# An antibody against Weissella RelE

The starting design was an antibody Fv modelled against the addiction module toxin RelE from Weissella. Its long CDR-H3 lay along a target strand, its other heavy-chain loops met neighboring surface loops, and its light chain covered the C-terminal helix and tail.

Target sequence: MTNSGLAWLKEAVSDYKKLDGSQKVQVDKGLEKIKNDPYNAGKPLAGNLITLREIKMKRLGLRIIFMPTDEGPIVAEIIVIGKRSDDLAFKQAARRINF

Starting design: VH: QVQLQESGPGLVKPSETLSLTCTVSGGSISSSGYYYGWIRQPPGKGLEWIGSIAQRGTTQYNPSLKSRVTISVDTSKNQFSLKMNSMTAADTAVYYCARGGLPSGSVTTFGGGKLSSYWGQGTLVTVSS VL: QSALTQPPSVSGAPGQRVAISCTGSSANIGGGGNVHWYQQLPRTAPKLLIYGNDKRPSGVPDRFSGSQSGTSASLVITGLQPEDEADYFCQSIDLSDKSEVFGTGTKVTVL

Modelled complex:
Amino acid sequence: MTNSGLAWLKEAVSDYKKLDGSQKVQVDKGLEKIKNDPYNAGKPLAGNLITLREIKMKRLGLRIIFMPTDEGPIVAEIIVIGKRSDDLAFKQAARRINF
Amino acid sequence: QVQLQESGPGLVKPSETLSLTCTVSGGSISSSGYYYGWIRQPPGKGLEWIGSIAQRGTTQYNPSLKSRVTISVDTSKNQFSLKMNSMTAADTAVYYCARGGLPSGSVTTFGGGKLSSYWGQGTLVTVSS
Amino acid sequence: QSALTQPPSVSGAPGQRVAISCTGSSANIGGGGNVHWYQQLPRTAPKLLIYGNDKRPSGVPDRFSGSQSGTSASLVITGLQPEDEADYFCQSIDLSDKSEVFGTGTKVTVL
């Protein structure tokens, strides 16, 4: 999944596929914000994950964790789409990128 | 190949402002995926994180120091800097600059990345009247 | 203010095994903060030894290993060698205030 200005971790593709149709509509809006302005979409994560950012979808209890990039047509790497439990998405992101 | 070097005064008077610069060579500070930090170590003691900055200016600071610390980046000079106000004797330490994070694109290409970690050699800053 | 707790020192003879504990809390290691380890040889800058709890950077011998369980982590050195005499620091993130926290440090002495 690389032809839309986003590159996806394998696990993040699986996260997206598990969403229902109404969740996908809202996540897609978040993904468009990322594509349009990856360095200003959402908020940075903490500590040594400061190069990662998150967009929260409060009504759905979901968030998107991503890393902005300057790799030609790719502008961000999608790492986690998951529940907004404060620690779970952070733990998932750290494990997936070997931090 | 990547090297970091601290520069600035070794002696600061009490109540004055410390200003340090870290120059990055062998790599571009503009490269995405990396963050740059300041860490200090009082003589004979442990390490204390001061704060970090991503290449486009996002910062995080140690809450105990946040009121008197500013970290900035100057991509045109391939440098990042530390300013710390209101210095006291307790601030006497070796100050290190460091780079962490992951190269842009490495995460999705390899299914995970390897953490980058480079430190400067450190510079002693003494606070004395 | 909250540091990760390490024993002040450990020692071993060449060839032996030493272990260094790093004790945190639910706010850091227990809350999902991964643990990194740094080796600091005398009068030098720290060098990354272990990242992501248990991963070795290129050039770090496999006699160094890390693990994490609950609110604690451990660095193990097997086949202890004279050049391993150094200070060792763990590091994690405090999720409550988004700060990086270091351990109190452990001096390894080779007898």

All structures were predicted, and the effect of each sequence change was inferred from calculation, not measurement. Numbering runs sequentially along each chain. Antibody residues are marked heavy or light; the rest belong to the target.

## The heavy chain around target Tyr39

The first design changed heavy Gly33 to Asn, Tyr35 to Arg, Gln55 to Phe and Leu102 to Ile. The glycine had grazed Thr51 and Met67, the tyrosine had covered Asn48, Ile50 and Thr51, the glutamine had hydrogen-bonded to Tyr39, and the leucine had met Ile97 and Phe99. It scored far below the start, with no reliable placement. Losing the aromatic cover over Ile50 was one possible cause.

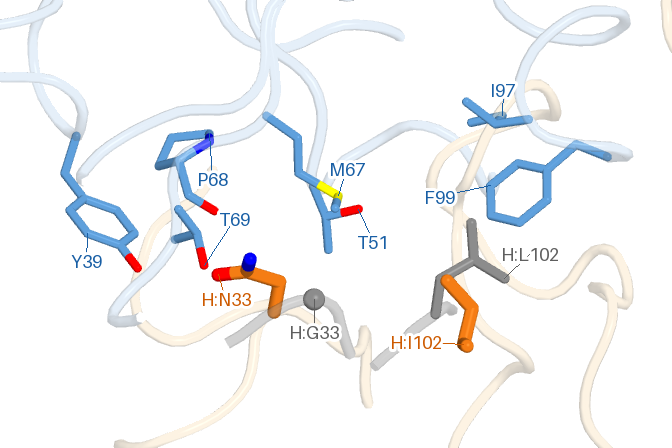
Heavy Leu102 to Ile and Gly33 to Asn, overlaid on the earlier pose with target Thr51, Met67, Ile97 and Phe99; old side chains are gray, new ones orange and target residues blue. Only one of the repeated predictions is pictured each time, with dashes for its possible hydrogen bonds; some don't hold up in repeat predictions, and the text doesn't count them.

Next, heavy Gln55 to Val, at the Tyr39 bond, accompanied heavy Gly111 to Met, near Leu9 and Arg96, and light Lys55 to Tyr, against Asn98. Predicted binding was much weaker and the pose uncertain. Valine could not supply glutamine's hydrogen bond, which may have contributed.

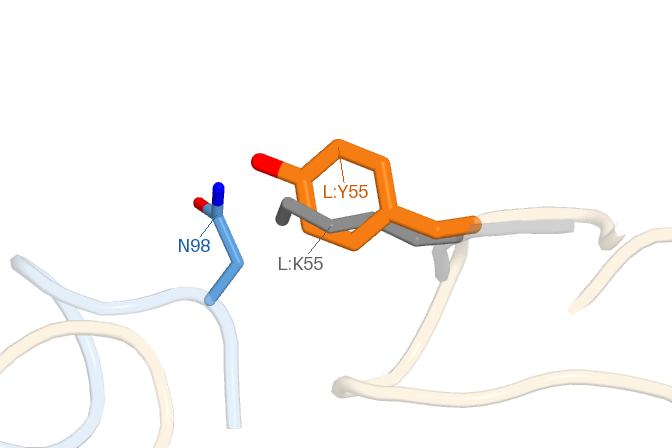
Light Lys55 to Tyr, overlaid on the earlier pose with target Asn98.

Heavy Gln55 to Ile was then combined with heavy Ser32 to Asp and light Tyr51 to Phe. The serine had bonded to the Asp70 backbone, and the tyrosine had touched Asn98. The calculation strongly disfavored the design and found no dependable pose. A carboxylate beside Asp70 might have been repelled, and heavy position 55 had again lost its polar group.

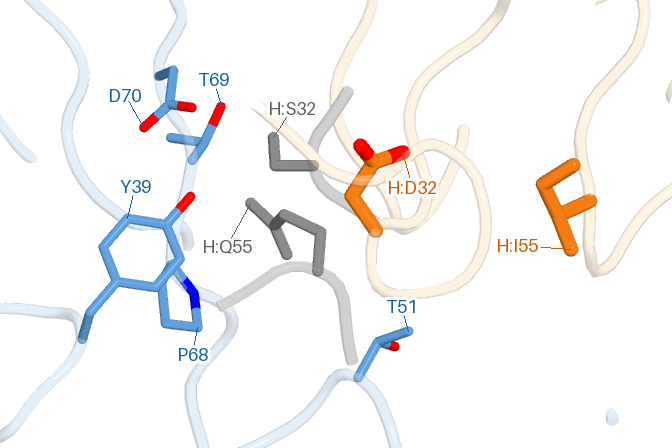
Heavy Ser32 to Asp and Gln55 to Ile, with target Tyr39 and Asp70.

## CDR-H3 and the light-chain rim

Heavy Ser104, hydrogen-bonded to Thr69 and touching Glu71, was changed to Ala, together with light Gly32 to Val, near Phe90 and Lys91, and light Glu100 to Asp, near Gly47 and Asn48. Predicted binding improved, and this became the running best, with all three carried forward. The alanine rested against Thr69, while the light-chain pair made only glancing contact. The serine's bond was apparently dispensable, but the contacts did not explain the gain.

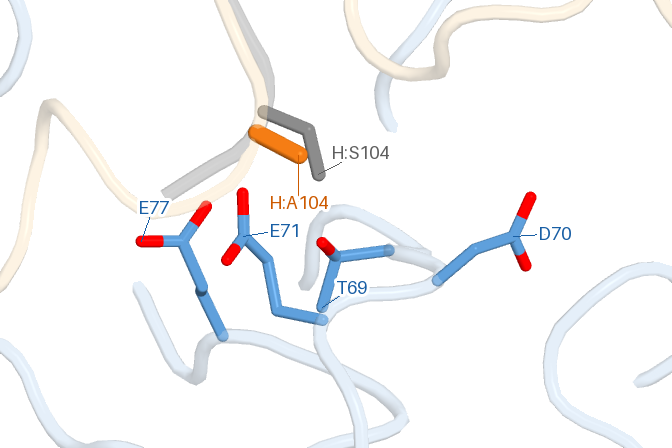
Heavy Ser104 to Ala, with target Thr69, Asp70 and Glu71.

The next design changed heavy Leu102 to Arg and Leu115 to Pro, both against Phe99, and heavy Ser106 to Leu, at the edge of Glu77. It scored far below the running best. The arginine formed a salt bridge with Glu77 and bonded to the Ile97 backbone, but the proline only skimmed Phe99 and the new leucine made no lasting contact. Heavy Val107 lost Ile97, and heavy Thr108 lost Ala7 and Trp8. The salt bridge seemingly did not repay the lost packing.

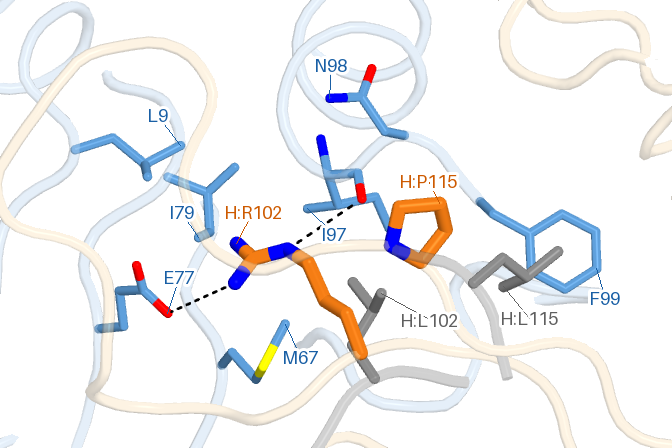
Heavy Leu102 to Arg and Leu115 to Pro, with target Glu77, Ile97 and Phe99.

Heavy Ser32 to Thr, at Thr69 and the Asp70 backbone, came with light Gly30 to Leu, Gly52 to Ile and Ser99 to Gly, which had lain near Lys91, Asn98 and Gly47, respectively. These were predicted to weaken binding greatly, leaving the placement unresolved. Threonine retained a hydroxyl, but added bulk there or at the former glycines may have crowded the interface.

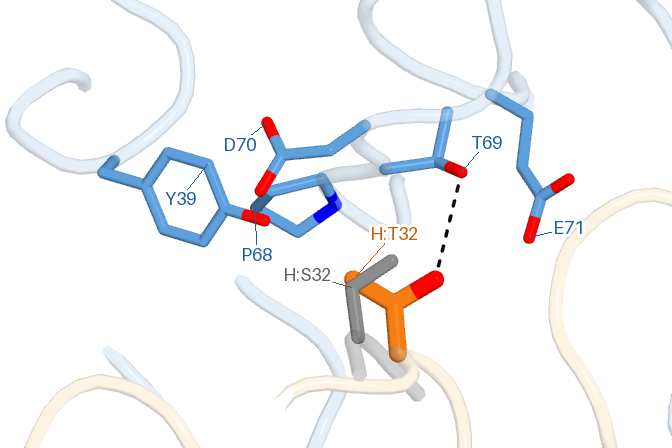
Heavy Ser32 to Thr, with target Tyr39, Thr69 and Asp70.

Light Gly33 had made a backbone bond to Arg95, and light Asn34 had bonded to the Ala94 backbone while touching Arg95 and Phe99. They became Gln and Lys, respectively, alongside heavy Ser52 to Ile, near Ile50. Predicted binding fell sharply, with no settled pose. Longer side chains may not have fitted so close to the helix.

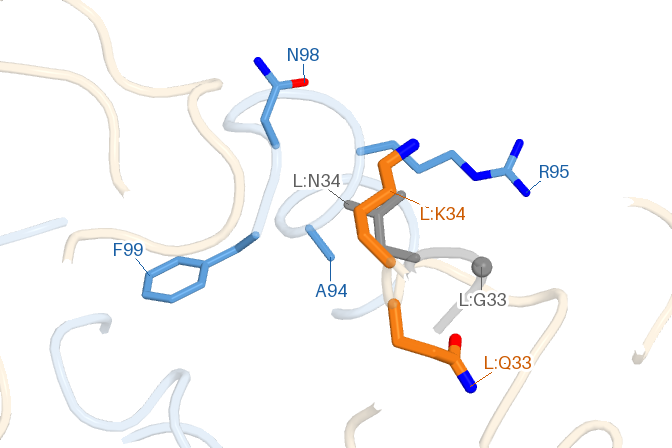
Light Asn34 to Lys and Gly33 to Gln, overlaid on the earlier pose with target Ala94, Arg95 and Phe99.

Another design changed heavy Tyr35 to Ala, at Asn48, Ile50 and Thr51; heavy Gly101 to Asn, near Phe99; heavy Gly105 to Arg, where the backbone had bonded to Glu77; and light Ile93 to Phe, against Leu49. It was strongly disfavored and could not be placed reliably. Both the missing tyrosine ring and a less flexible CDR-H3 were plausible causes.

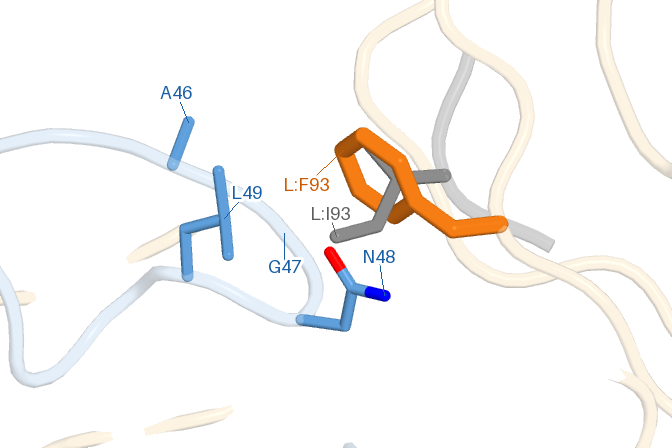
Light Ile93 to Phe, with target Ala46, Gly47, Asn48 and Leu49.

Heavy Leu102 to Gly, against Phe99, was tested with light Gly30 to Asn, near Lys91, and light Lys98 to Arg, against Ala46. Predicted binding was greatly reduced and the orientation unclear. Glycine left no side chain to cover Phe99, a likely cost.

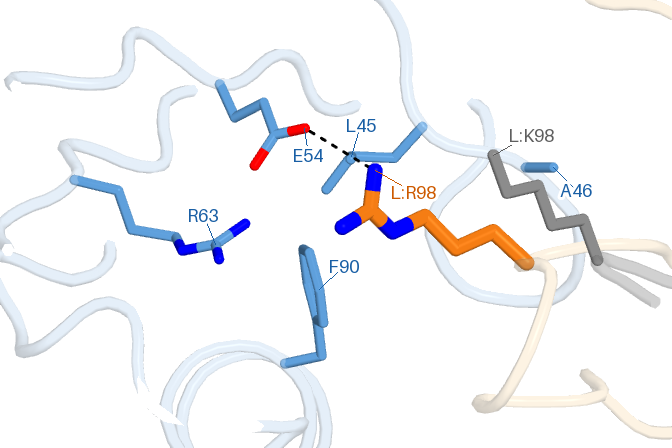
Light Lys98 to Arg, with target Leu45, Ala46 and Phe90.

## The target's Glu77 strand and Ala46 loop

Four heavy-chain substitutions followed: Thr58 to Ile, against Pro44 and Ile50; Ser106 to Leu, beside Glu77; Val107 to Leu, against Leu9 and Ile97; and Leu115 to Pro, against Phe99. The design scored far above the running best and replaced it, all four being retained.

Heavy Leu107 now reached Met67, Glu77, Ile79 and Ile97 and made a backbone bond to Glu77. Heavy Ile58 and Pro115 kept their predecessors' partners, while heavy Leu106 remained peripheral. Light Asn34 gained a bond to Asn48 and light Lys98 one to the Pro44 backbone, although heavy Thr108 lost its side-chain bond to Glu77. Fuller occupation of the hydrophobic patch was a likely reason, though no substitution was isolated. Heavy Leu106 and Pro115 had also appeared in a disfavored design, so that earlier loss may have owed more to heavy Arg102.

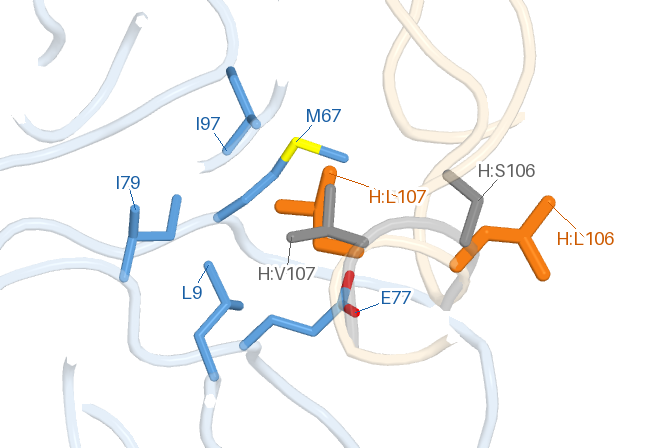
Heavy Val107 to Leu and Ser106 to Leu, with target Met67, Glu77, Ile79 and Ile97.

The following design changed heavy Ser32 to Leu, where it had bonded to Tyr39 and Asp70; heavy Thr108 to Val, along Ala7 to Leu9 and Glu77; light Asn34 to Met, at Asn48 and Ala94; and light Ile93 to Leu, along Ala46 to Leu49. Predicted binding was far weaker, and no convincing complex emerged. Three polar side chains had become nonpolar, probably leaving target groups without partners.

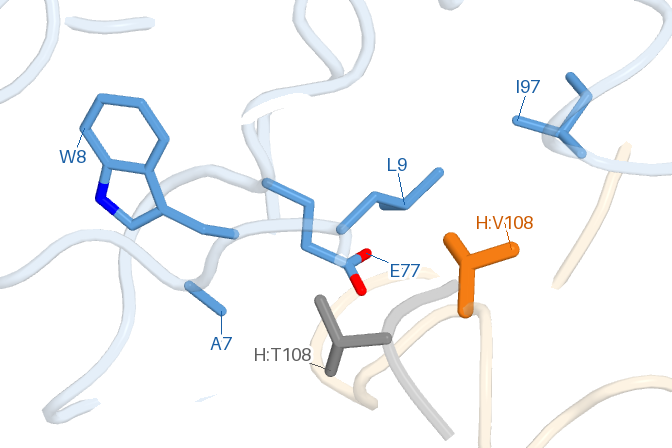
Heavy Thr108 to Val, overlaid on the earlier pose with target Ala7, Trp8, Leu9 and Glu77.

Heavy Gln60 had bonded to the backbones of Leu45 and Gly47. Its change to Asn was joined by heavy Leu102 to Arg, at Ile97 and Phe99, and light Asp97 to Glu, which had no stable partner. The calculation strongly disfavored this combination. The shorter amide kept only the Gly47 bond. The arginine again paired with Glu77, while heavy Leu107 lost its bond to that residue and its contacts with Met67 and Ile97, suggesting a displaced loop.

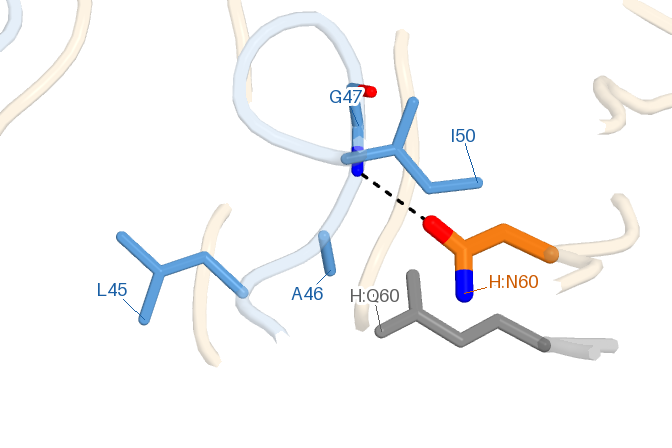
Heavy Gln60 to Asn, with target Leu45, Ala46, Gly47 and Ile50.

Heavy Gln60 to Asn and Leu102 to Arg were also tried with light Ile93 to Leu, whose original side chain had spanned Ala46 to Leu49. This scored far below the running best. The Leu45 bond was again absent, the arginine turned to Ile97, and light Leu93 touched only Ala46 and Leu49. Heavy Leu107 lost Ile79 and its Glu77 bond, pointing again to a disturbed CDR-H3.

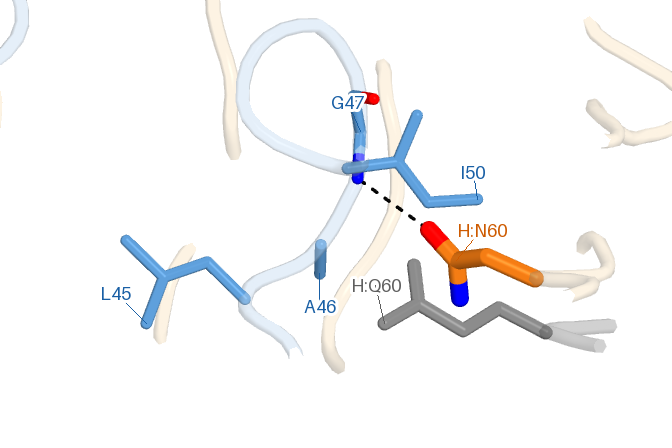
Heavy Gln60 to Asn, with the target loop at Leu45, Ala46, Gly47 and Ile50.

## Around target Ile50 and the C-terminal tail

Heavy Ala54 to Ser, against Ile50, was combined with light Asn53 to Tyr, near Arg95, and light Lys98 to Tyr, at Ala46 and the Pro44 backbone. Predicted binding dropped steeply, without a trustworthy pose. A rigid ring may have been unable to follow lysine's path along the loop.

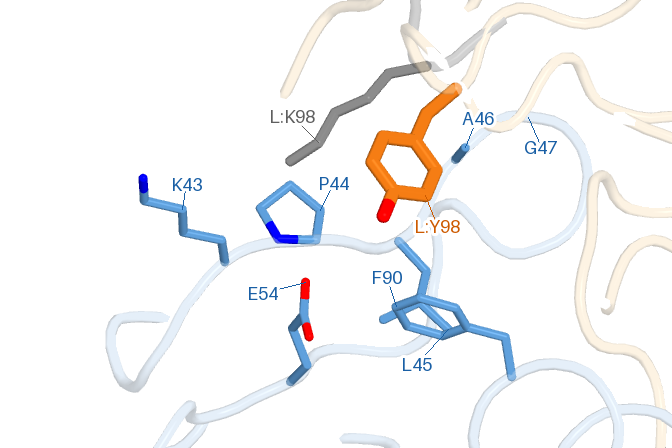
Light Lys98 to Tyr, overlaid on the earlier pose with target Pro44, Leu45 and Ala46.

Next came heavy Leu102 to Trp, at Ile97 and Phe99; heavy Thr108 to Tyr, along Ala7 to Leu9 and Glu77; light Asn34 to Leu, at Asn48 and Ala94; and light Lys55 to Tyr, at Asn98. The set was predicted to weaken binding severely, and its position was indeterminate. Large rings may have overfilled the CDR-H3 site, and leucine could not reproduce asparagine's bond.

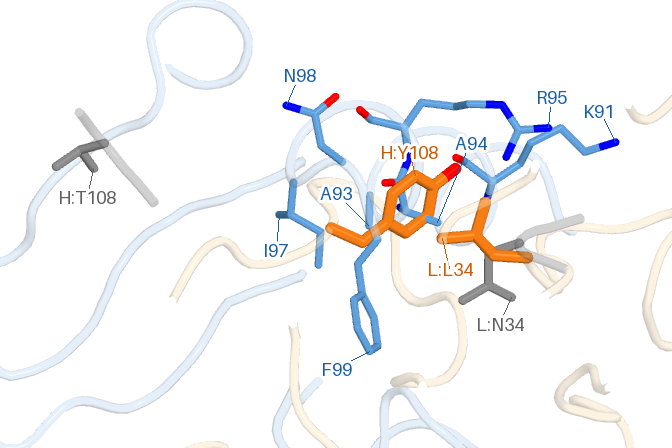
Heavy Thr108 to Tyr and light Asn34 to Leu, overlaid on the earlier pose with target Ala94, Ile97 and Phe99.

Heavy Gln60 to Leu, at the Leu45 and Gly47 bonds, accompanied heavy Ala104 to Leu, against Thr69, heavy Leu106 to Tyr, beside Glu77, and light Tyr51 to Leu, against Phe99. The design was heavily disfavored. Heavy Leu60 still touched Ala46 and Ile50 but made neither bond, and light Leu51 kept Phe99. The enlarged CDR-H3 residues found no stable partners, and heavy Leu107 lost Ile79 and its Glu77 bond. Nonpolar contact apparently could not replace these hydrogen bonds.

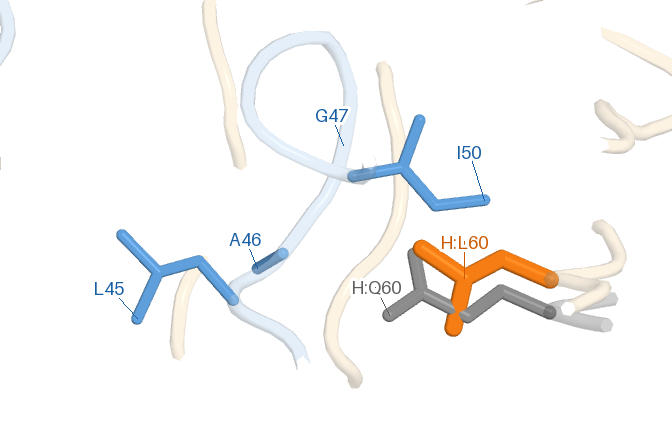
Heavy Gln60 to Leu, with target Leu45, Ala46, Gly47 and Ile50.

Heavy Leu106 to Lys, beside Glu77, and Leu107 to Phe, in the patch from Met67 to Ile97, were paired with light Gly33 to Asp, backbone-bonded to Arg95, and Gly52 to Val, near Phe99. Predicted binding was much reduced, with no credible pose. The new charges complemented nearby target residues, but poor steric fit may have outweighed that.

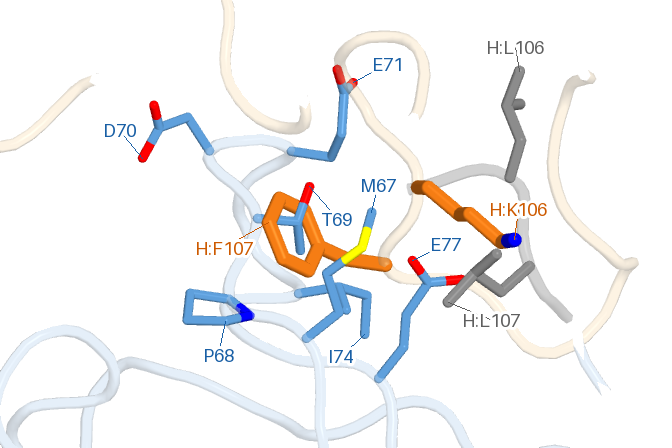
Heavy Leu107 to Phe and Leu106 to Lys, overlaid on the earlier pose with target Met67, Thr69 and Glu77.

Heavy Ser32 to Gly, at the Tyr39 and Asp70 bonds, came with heavy Ala54 to Leu, against Ile50, heavy Ala104 to Ile, against Thr69, and light Tyr51 to Glu, against Phe99. This scored far below the running best and lacked a well-defined placement. A lost hydroxyl, crowding at the alanines or a charge beside Phe99 could each have contributed.

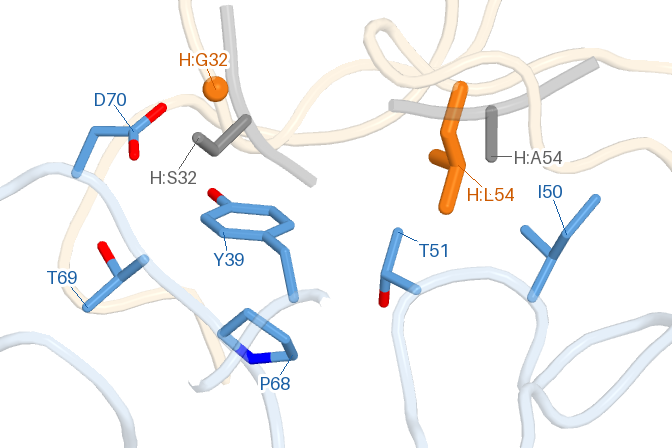
Heavy Ala54 to Leu and Ser32 to Gly, with target Tyr39, Ile50 and Asp70.

## The whole interface

The best design was the tenth, carrying heavy Ile58, Ala104, Leu106, Leu107 and Pro115 with light Val32 and Asp100. Its predicted binding was far stronger than the start's, and its interface was modelled with confidence.

Final design: VH: QVQLQESGPGLVKPSETLSLTCTVSGGSISSSGYYYGWIRQPPGKGLEWIGSIAQRGITQYNPSLKSRVTISVDTSKNQFSLKMNSMTAADTAVYYCARGGLPAGLLTTFGGGKPSSYWGQGTLVTVSS VL: QSALTQPPSVSGAPGQRVAISCTGSSANIGGVGNVHWYQQLPRTAPKLLIYGNDKRPSGVPDRFSGSQSGTSASLVITGLQPEDEADYFCQSIDLSDKSDVFGTGTKVTVL

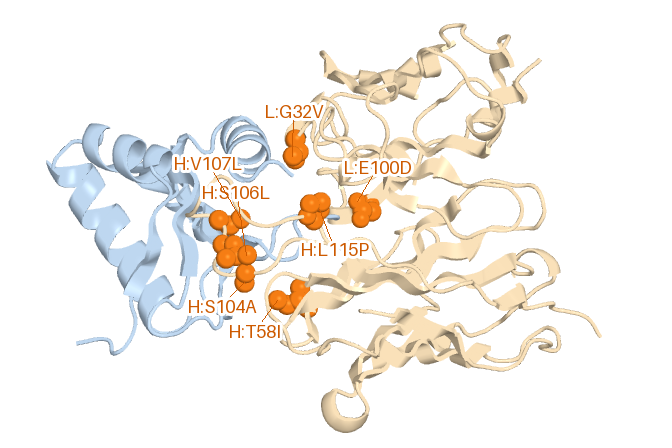
The final complex, with the target pale blue, the antibody pale orange and side chains differing from the start as orange spheres.

Because substitutions always came in groups, the preferences at single positions remained inferences. The predictions favored leucines at heavy 102 and 107 over the hydrophobic surface of Met67, Ile79, Ile97 and Phe99, with backbone bonds from heavy Gly105, Leu107 and Thr108 to Glu77. Around Ile50 they favored heavy Tyr35, Ala54 and Ile58, with light Ile93 along the same loop. They also favored polar side chains of suitable reach: heavy Ser32 for Tyr39 and Asp70, heavy Gln60 and light Lys98 for the loop backbone, and light Asn34 for Asn48.

The calculations disfavored designs that enlarged heavy Ala104 or light Gly30, Gly33 and Gly52, made heavy Gln55 or the hydrogen-bonding residues nonpolar, introduced aromatic bulk into CDR-H3, or traded its packing for a salt bridge to Glu77.